How does a small antibody domain get a grip on a surface that is crowded with charge? The target here is ribosomal protein uL29 from the candidate bacterial division NC10, a slim, largely helical protein of the large ribosomal subunit. The face in question carries many arginines and lysines, a few acidic residues among them, and small patches of leucine and isoleucine in between. A binder has to pair with the charges without stranding its own, and still find enough greasy surface to bury.

The binder is a nanobody, a single antibody domain that reaches its target mostly through three loops, CDR1, CDR2 and CDR3. Changes were tried one after another, each on the best design so far, called the template below. Nothing was tested at the bench: the structures and every effect on binding come from a model's predictions.

Target, uL29: MKFDELKDLTAEELRQKATELQEDLFKLRLRQSTTQLENPMRIRQLRRDIARIRTAQRALADAGPGAPAKGAAQP

Starting nanobody: QVQLVESGGGLVQPGGRLRLSCAASGFTFRYYSLQWYRQSPGTERELVAAINRILGSTDYGDSVKGRFTISRDNAKTTVYLEMNSLKPEDTATYYCSADNKDDEYWGRGTQVTVSS

Predicted complex (target, then binder):
Amino acid sequence: MKFDELKDLTAEELRQKATELQEDLFKLRLRQSTTQLENPMRIRQLRRDIARIRTAQRALADAGPGAPAKGAAQP
Amino acid sequence: QVQLVESGGGLVQPGGRLRLSCAASGFTFRYYSLQWYRQSPGTERELVAAINRILGSTDYGDSVKGRFTISRDNAKTTVYLEMNSLKPEDTATYYCSADNKDDEYWGRGTQVTVSS
Repeated sequence: MKFDELKDLTAEELRQKATELQEDLFKLRLRQSTTQLENPMRIRQLRRDIARIRTAQRALADAGPGAPAKGAAQP
Repeated sequence: QVQLVESGGGLVQPGGRLRLSCAASGFTFRYYSLQWYRQSPGTERELVAAINRILGSTDYGDSVKGRFTISRDNAKTTVYLEMNSLKPEDTATYYCSADNKDDEYWGRGTQVTVSS
């Protein structure tokens, strides 16, 4: 998902995705420490995605409270 | 019954292209990260390409970056590997894999042979 597509997400959607990424990162790091080193590519991918989410959250905050991300679906 | 079924392998000349498919059933596909691994005889299985479940972000092994593209189609419950500019060292059995924090599933593999 490109950064422009992240701008289409609501603040709640961004927060949920950040939480899921951090959970997946934690579990992957734990798996590596208890079994054997594997796939730094997947760790790098998750860290990069977390940074992209943080950037999108800052962009949404700069646009003002309550503004949804462009094109985001609302319940 | 969870199934991951790879197809699209075969014999191809150097510089050629192939598209691998992995059809999934028996689980909720969109909740899983997907990977392609490969293994040559006498070597350890190596991660070739990955697409994650949360953002759909992709990454690749250094030896295939720029030549291979992973993608997923959630409606067809299928993950793909587009392989371009194939080299003899790409010869291997290619496996698809699906995982999340709780589960890990593997396909049986499809053979790719790159030879003149």

Residue numbers simply count along each chain as shown, rather than following an antibody numbering scheme. In the starting model, CDR2 did most of the work. Its Arg53 paired with the target's Asp24, Ile54 and Leu55 covered greasy patches, and Ser57 sat among polar and charged residues. From CDR3, Asp99 formed salt bridges with the target's Arg31 and Arg42.

The first variant was R53I, in CDR2, and it is predicted to bind much less strongly than the template. Arg53 had made a salt bridge with the target's Asp24. Isoleucine cannot carry a charge, so that pairing had to go, and the model no longer settled on a trustworthy way for the two proteins to dock. The likely reason is that Asp24 was left without its partner. The starting design remained the template.

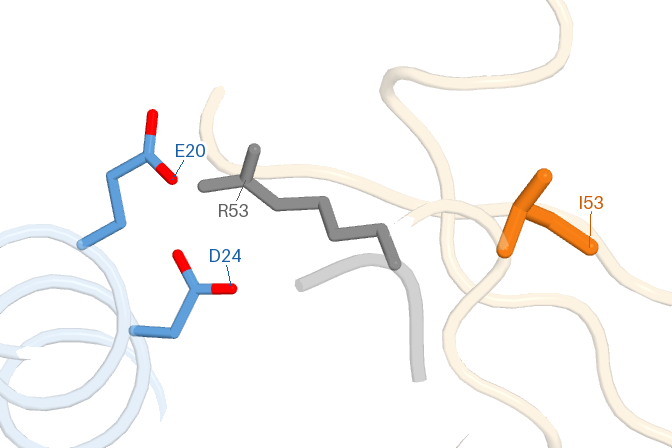
R53I laid onto the earlier design's pose, with the old side chain in gray, the new one in orange and the target's Glu20 and Asp24 in blue. The close-ups each come from a single predicted structure, whose polar contacts are dashed; the text counts only contacts that most of the models share.

Next came S57R, also in CDR2. In the model, it renders the binder far less sticky toward the target. Ser57 had been a compact, polar contact: its backbone hydrogen-bonded to the target's Gln45, while its side chain touched Gln45 and hydrogen-bonded to Asp49 and Arg52. With arginine there, no reliable pose emerged. A long, positively charged side chain was perhaps a poor match for a spot bordered by the target's Arg48 and Arg52. The template was unchanged.

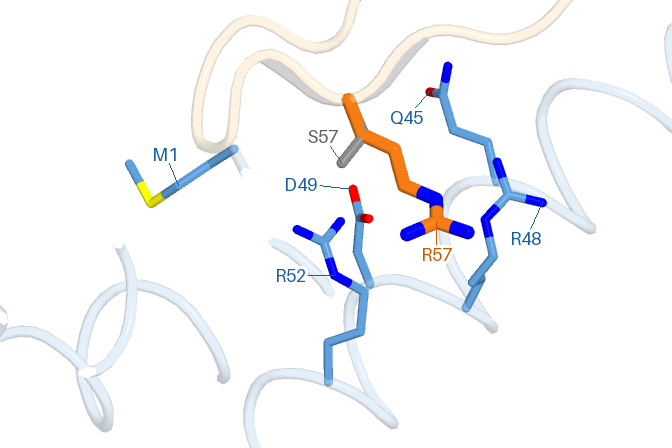
S57R laid onto the earlier design's pose, near the target's Met1, Gln45, Arg48, Asp49 and Arg52.

The binding outcome predicted for I54D, with the template as the point of comparison, is a loss. Ile54, in CDR2, had nestled against the target's Lys17, Glu20, Leu21 and Asp24. The aspartate version gave no dependable pose, so its new contacts can't be read. Aspartate offers little to a greasy neighbor like Leu21, and its negative charge would sit near Glu20 and Asp24, which may be why the swap was unfavorable. The starting design stayed in place.

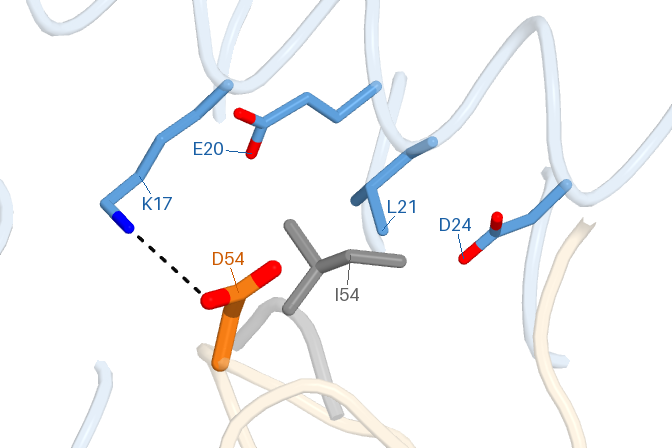
I54D beside the target's Lys17, Glu20, Leu21 and Asp24.

Note on A50I, another CDR2 change: it is predicted to improve affinity for the target. Ala50 had contributed a backbone hydrogen bond to the target's Gln45, with a side chain too small to cover much. Ile50 no longer showed that hydrogen bond, but its side chain lay against Met41, Arg42 and Gln45. The broader nonpolar contact, especially with Met41, probably repaid the lost bond. This variant became the new template.

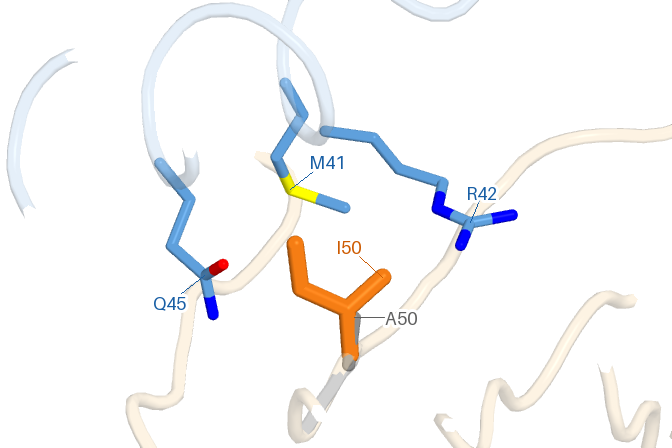
A50I against the target's Met41, Arg42 and Gln45.

Quick pass on R53M: it seems to hurt binding badly, according to the model. This variant returned to Arg53 and its salt bridge with the target's Asp24, this time with a long, flexible side chain in place of a branched one. Methionine roughly keeps arginine's reach but not its charge, and again the model found no pose it could trust. As with isoleucine, the missing positive charge is the simplest explanation. The template, with Ile50, carried on.

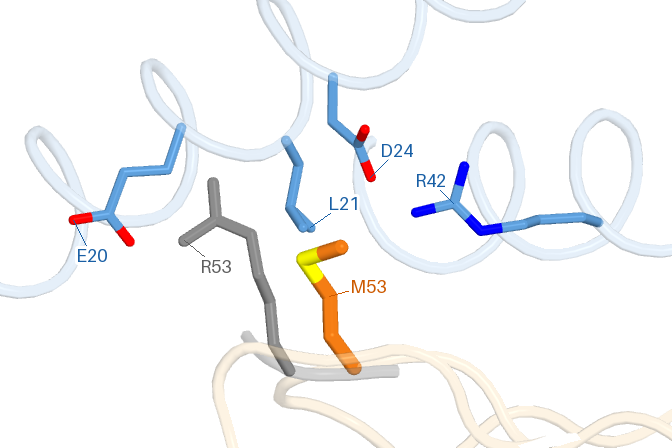
R53M near the target's Glu20, Leu21, Asp24 and Arg42.

According to the prediction, S33G makes the binder worse at holding the target. Ser33 sits in CDR1 and had only grazed the target's Asp24 and Arg42; Gly33 made no lasting contact at all. There was a knock-on effect in CDR3, where Asn100 lost its backbone hydrogen bond to the target's Lys27 while Lys101 came to rest against that same residue. Such small shifts don't clearly account for the loss, though glycine's added flexibility may have loosened the loop. The template stood.

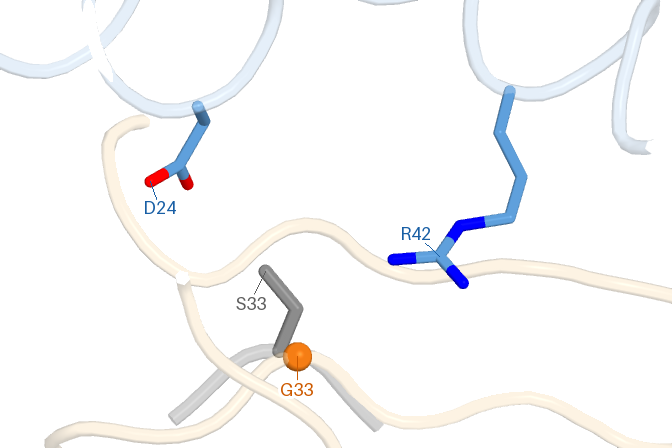
S33G, with the target's Asp24 and Arg42 nearby.

S57D put the opposite charge at a position already tried with arginine, and it is predicted to bind much less strongly than the template. Asp57 kept the backbone hydrogen bond to the target's Gln45 and gained salt bridges with Arg48 and Arg52. It also sat close to Asp49, another negative charge, where Ser57 had made a hydrogen bond. Elsewhere, Ile50 lost its contact with Met41, while the binder's Trp106 picked up one with Leu37. The clash of like charges at Asp49 may have outweighed the new salt bridges. The template was kept.

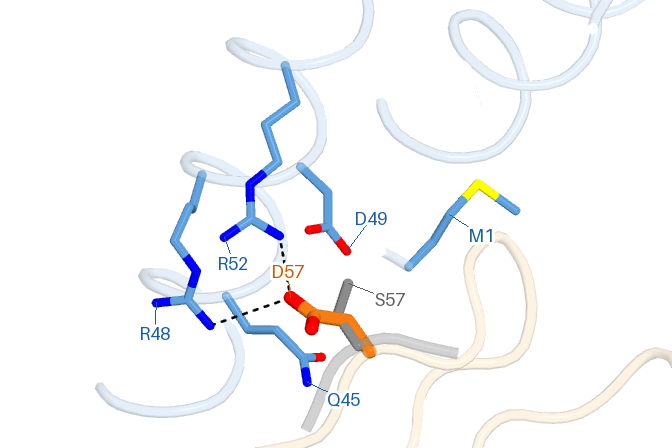
S57D among the target's Met1, Gln45, Arg48, Asp49 and Arg52.

Then the work moved to CDR3 with N100E. In the model, this change renders the binder less sticky toward the target. Asn100 had made a backbone hydrogen bond to the target's Lys27, and Glu100 held no steady contact. Nearby, the binder's Asp102 formed a salt bridge with Lys27, so the lysine did not go without a partner. One contact was traded for another, and the list doesn't show why the trade was a poor one. The template did not change.

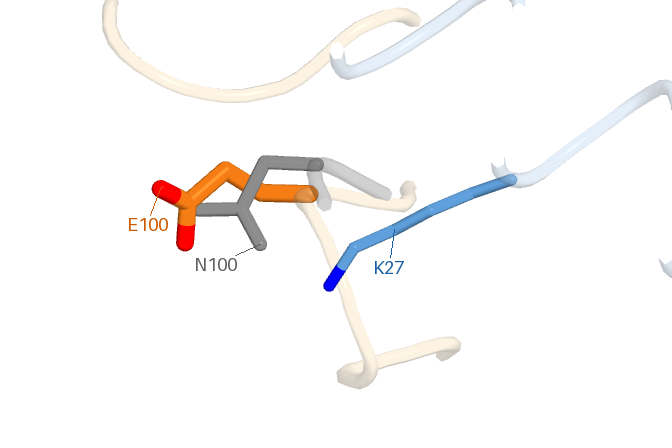
N100E near the target's Lys27.

The binding outcome predicted for K101L, measured against the template, is a gain. Lys101, next along CDR3, had offered a backbone hydrogen bond to the target's Lys27. Leu101 instead laid its side chain over Asp24, Lys27 and Leu28, and Asp102 gained a salt bridge with Lys27. There were costs in CDR2: Ile50 lost contact with Gln45, Asn52 lost a hydrogen bond to Asp49, and Ile54 lost a backbone hydrogen bond to Lys17. Removing a positive charge from beside Lys27 and adding greasy contact with Leu28 probably tipped the balance. K101L was carried forward as the new template.

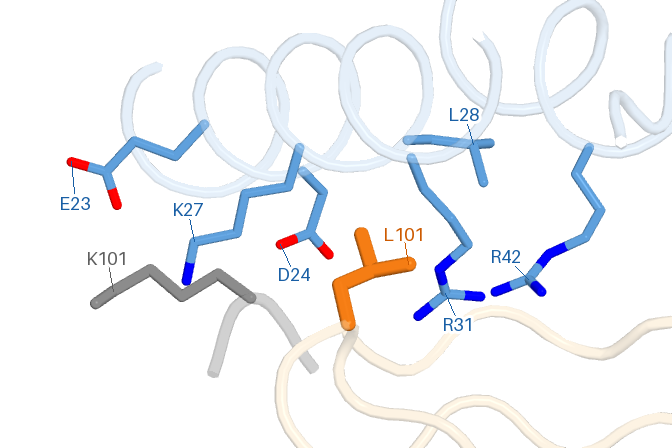
K101L near the target's Glu23, Asp24, Lys27, Leu28, Arg31 and Arg42.

Note on L101Q, at the same position: it is predicted to weaken affinity for the target. Leu101 had covered Asp24, Lys27 and Leu28, whereas Gln101 touched only Lys27. The binder's Leu47, a framework residue, also lost its contact with Asn39. Glutamine is close to leucine in size but polar, so the likely cost was the nonpolar contact with Leu28. Leu101 stayed in the template.

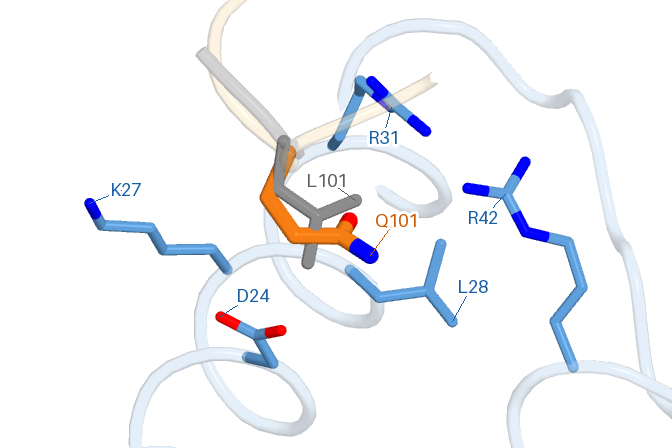
L101Q near the target's Asp24, Lys27, Leu28, Arg31 and Arg42.

Quick pass on N52W, in CDR2: it seems to hurt binding, and by a large margin in the model. Asn52 had touched the target's Gln45 and hydrogen-bonded to it. Trp52 reached much further, contacting Asp24, Leu28, Arg42, Gln45 and Leu46, yet the variant still fell far behind. The contacts alone don't explain that. One possibility is that so bulky a side chain put strain on its surroundings, which a contact list would not reveal. The template held.

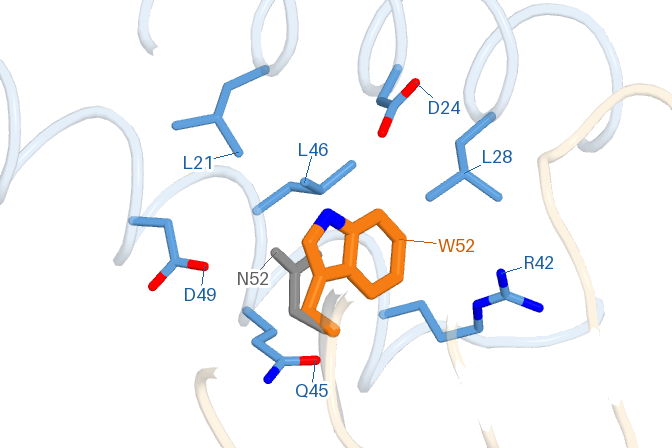
N52W among the target's Leu21, Asp24, Leu28, Arg42, Gln45, Leu46 and Asp49.

According to the prediction, L55W makes the binder much worse at holding the target. Leu55, in CDR2, had been surrounded by contacts: a hydrogen bond between its backbone and that of Met1, and side-chain packing against Leu6, Lys17, Leu21, Asp49 and Ile53. With tryptophan, the model could not find a convincing pose. Both side chains are greasy, so size is the likelier trouble, with the larger ring system perhaps too big for a space that leucine filled. The template was retained.

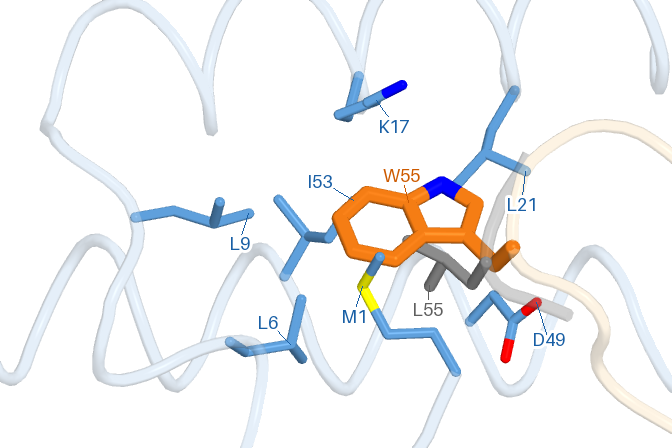
L55W among the target's Met1, Leu6, Leu9, Lys17, Leu21, Asp49 and Ile53.

T58I came next, at the far end of CDR2, and the model's prediction is that it binds more strongly than the template. The direct contacts hardly moved: Thr58 had brushed the target's Gln45, and Ile58 brushed Gln45 and Arg48. More happened next door, where Ser57 packed against Gln45 and Asp59 gained a hydrogen bond to it, while the binder's Lys65 no longer sat close to the like-charged Arg44. The benefit may therefore have been mostly indirect, though the contacts don't prove it. T58I joined the template.

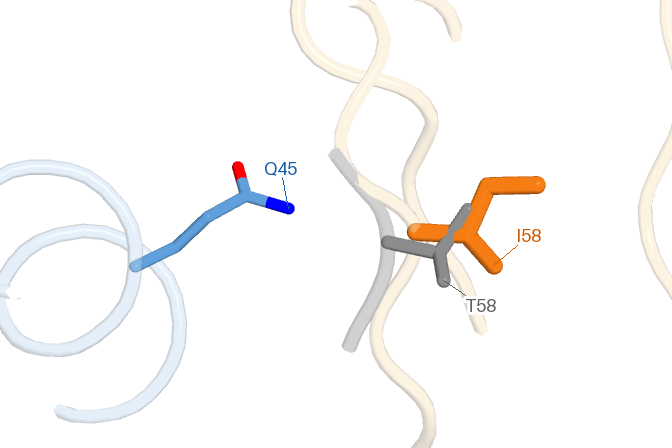
T58I beside the target's Gln45.

L101R brought a positive charge back to position 101. In the model, it renders the binder less sticky toward the target. Arg101 turned to Glu23, packing on it and forming a salt bridge, but gave up Leu101's contacts with Asp24, Lys27 and Leu28. Asp99 lost its salt bridge with Arg31, and Asp102 lost the one with Lys27. Three hydrogen bonds appeared elsewhere, from Asn52 to Asp49, from Ile54's backbone to Lys17 and from Asn100's backbone to Lys27. They evidently did not make up the difference, and the lost greasy contact with Leu28 is a plausible cause. The template kept Leu101.

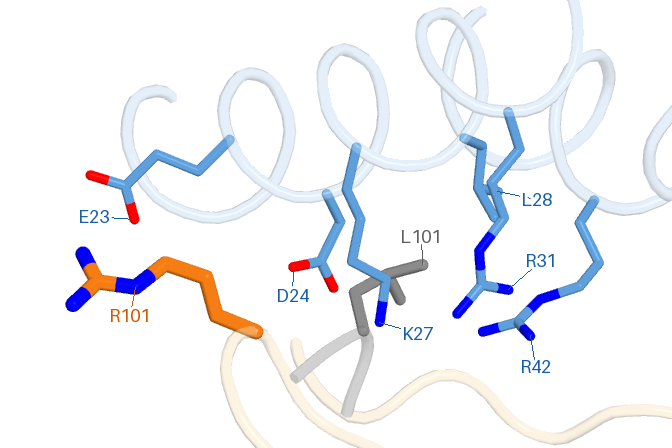
L101R near the target's Glu23, Asp24, Lys27, Leu28, Arg31 and Arg42.

The binding outcome predicted for D99G, relative to the template, is a loss. Asp99, in CDR3, had formed salt bridges with the target's Arg31 and Arg42, and Gly99 held on to nothing. The binder's Glu104 took up a salt bridge with Arg42, and Leu101 shifted toward Glu23 and Arg31, but Leu101 also lost Leu28, and Asp102 lost its salt bridge with Lys27. Removing a negative charge that faced two arginines is the likeliest reason. The template was not replaced.

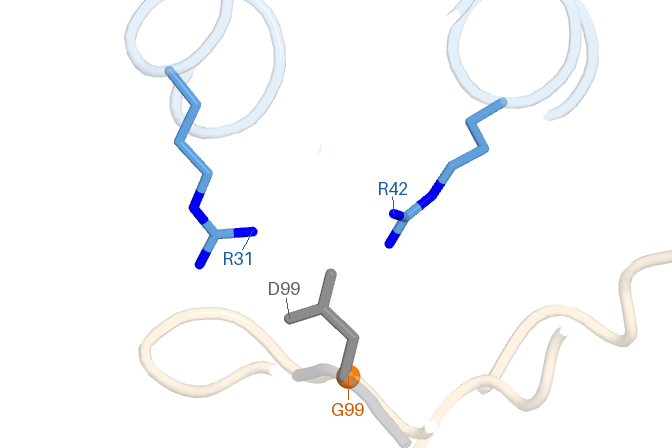
D99G near the target's Arg31 and Arg42.

Note on N100D: it is predicted to leave affinity for the target about as it was. In this template Asn100 only skimmed the target's Asp24, and Asp100 did the same. Leu47 lost its contact with Asn39, and Ile54 lost one with Asp24, without a visible penalty overall. With so little contact at the position itself, a small effect is unsurprising. The template kept Asn100.

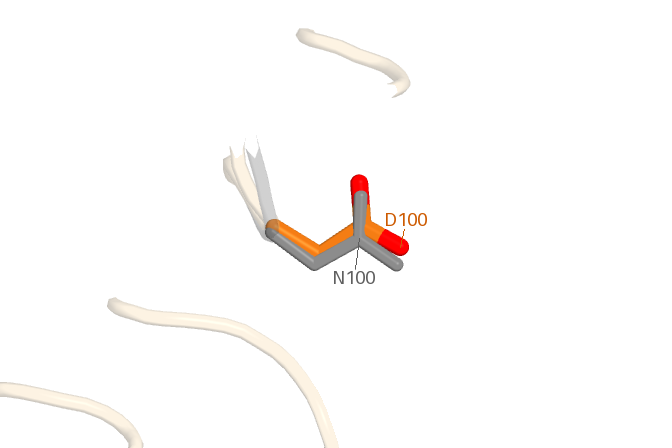
N100D, where no target residue lies close enough to be drawn.

Quick pass on I50L: it seems binding-neutral in the model. Ile50 had rested on the target's Met41 and Arg42, and Leu50 covered both and reached Gln45 too. In exchange, Asn52 lost its hydrogen bond and its packing with Gln45. The two side chains are equally greasy and nearly the same size, which fits a tie. Ile50 was left in the template.

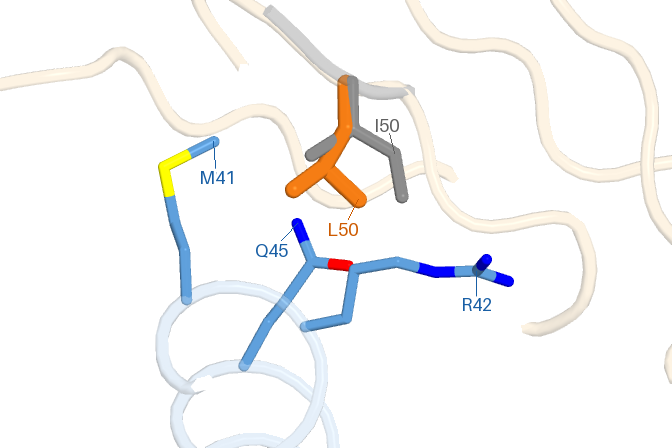
I50L against the target's Met41, Arg42 and Gln45.

According to the prediction, N52D makes the binder no better or worse at holding the target. Asn52 had packed on Gln45 and hydrogen-bonded to it. Asp52 lost both contacts and sat near the target's Asp49, a like charge. Asp59 also lost its hydrogen bond to Gln45, and Ile54 and Leu47 each dropped a contact, while Gln35 gained one with Arg42. On paper that looks like a net cost, so the contacts don't explain the tie. The template kept Asn52.

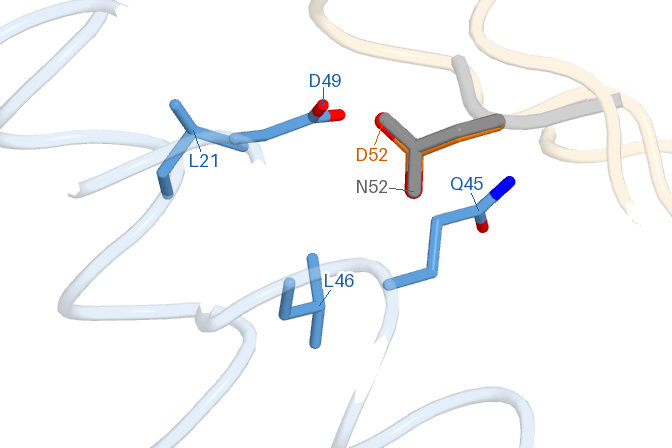
N52D near the target's Leu21, Gln45, Leu46 and Asp49.

That left the template from T58I as the overall best. It differs from the starting nanobody by A50I, K101L and T58I, and is predicted to bind far better than that starting point.

Final design: QVQLVESGGGLVQPGGRLRLSCAASGFTFRYYSLQWYRQSPGTERELVAIINRILGSIDYGDSVKGRFTISRDNAKTTVYLEMNSLKPEDTATYYCSADNLDDEYWGRGTQVTVSS

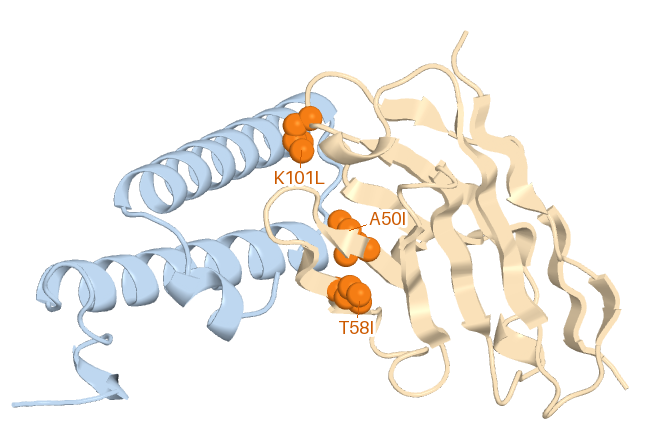
The whole final complex, with the target in pale blue, the binder in pale orange and the side chains changed by A50I, K101L and T58I as orange spheres.

What does this target want from a binder? The predictions favor a CDR2 that carries the core of the interface. Position 53 should keep its arginine facing Asp24, since both uncharged replacements fell far behind; lysine was never tried. Position 54 favors a greasy side chain over aspartate, and position 55 favors leucine over the much larger tryptophan. Position 57 suits a small, neutral, polar residue like serine, because charge of either sign was costly there. Position 50 wants a mid-sized greasy side chain over Met41 and Arg42: isoleucine improved on alanine, and leucine did equally well.

Position 52 is more tolerant. Asparagine and aspartate came out level, but tryptophan was a poor choice despite its many contacts. At position 58 isoleucine was preferred to threonine, for reasons that remain unclear.

In CDR3, the predictions favor an acidic residue at position 99 to face Arg31 and Arg42, and leucine at position 101, which came out ahead of lysine, glutamine and arginine. Position 100 accepted asparagine or aspartate, while glutamate lost ground in an earlier template, so that comparison is not a clean one. In CDR1, serine at position 33 was favored over glycine, though it touches little. Leu47, Asp59, Asp102 and Glu104 also contact the target in the final model, but none was changed directly, so their individual worth is untested.

The broader lesson is to give the target's charged residues opposite charges where they already line up, to fill the greasy gaps with side chains of moderate size, and to be wary of adding bulk or charge just because it promises more contacts.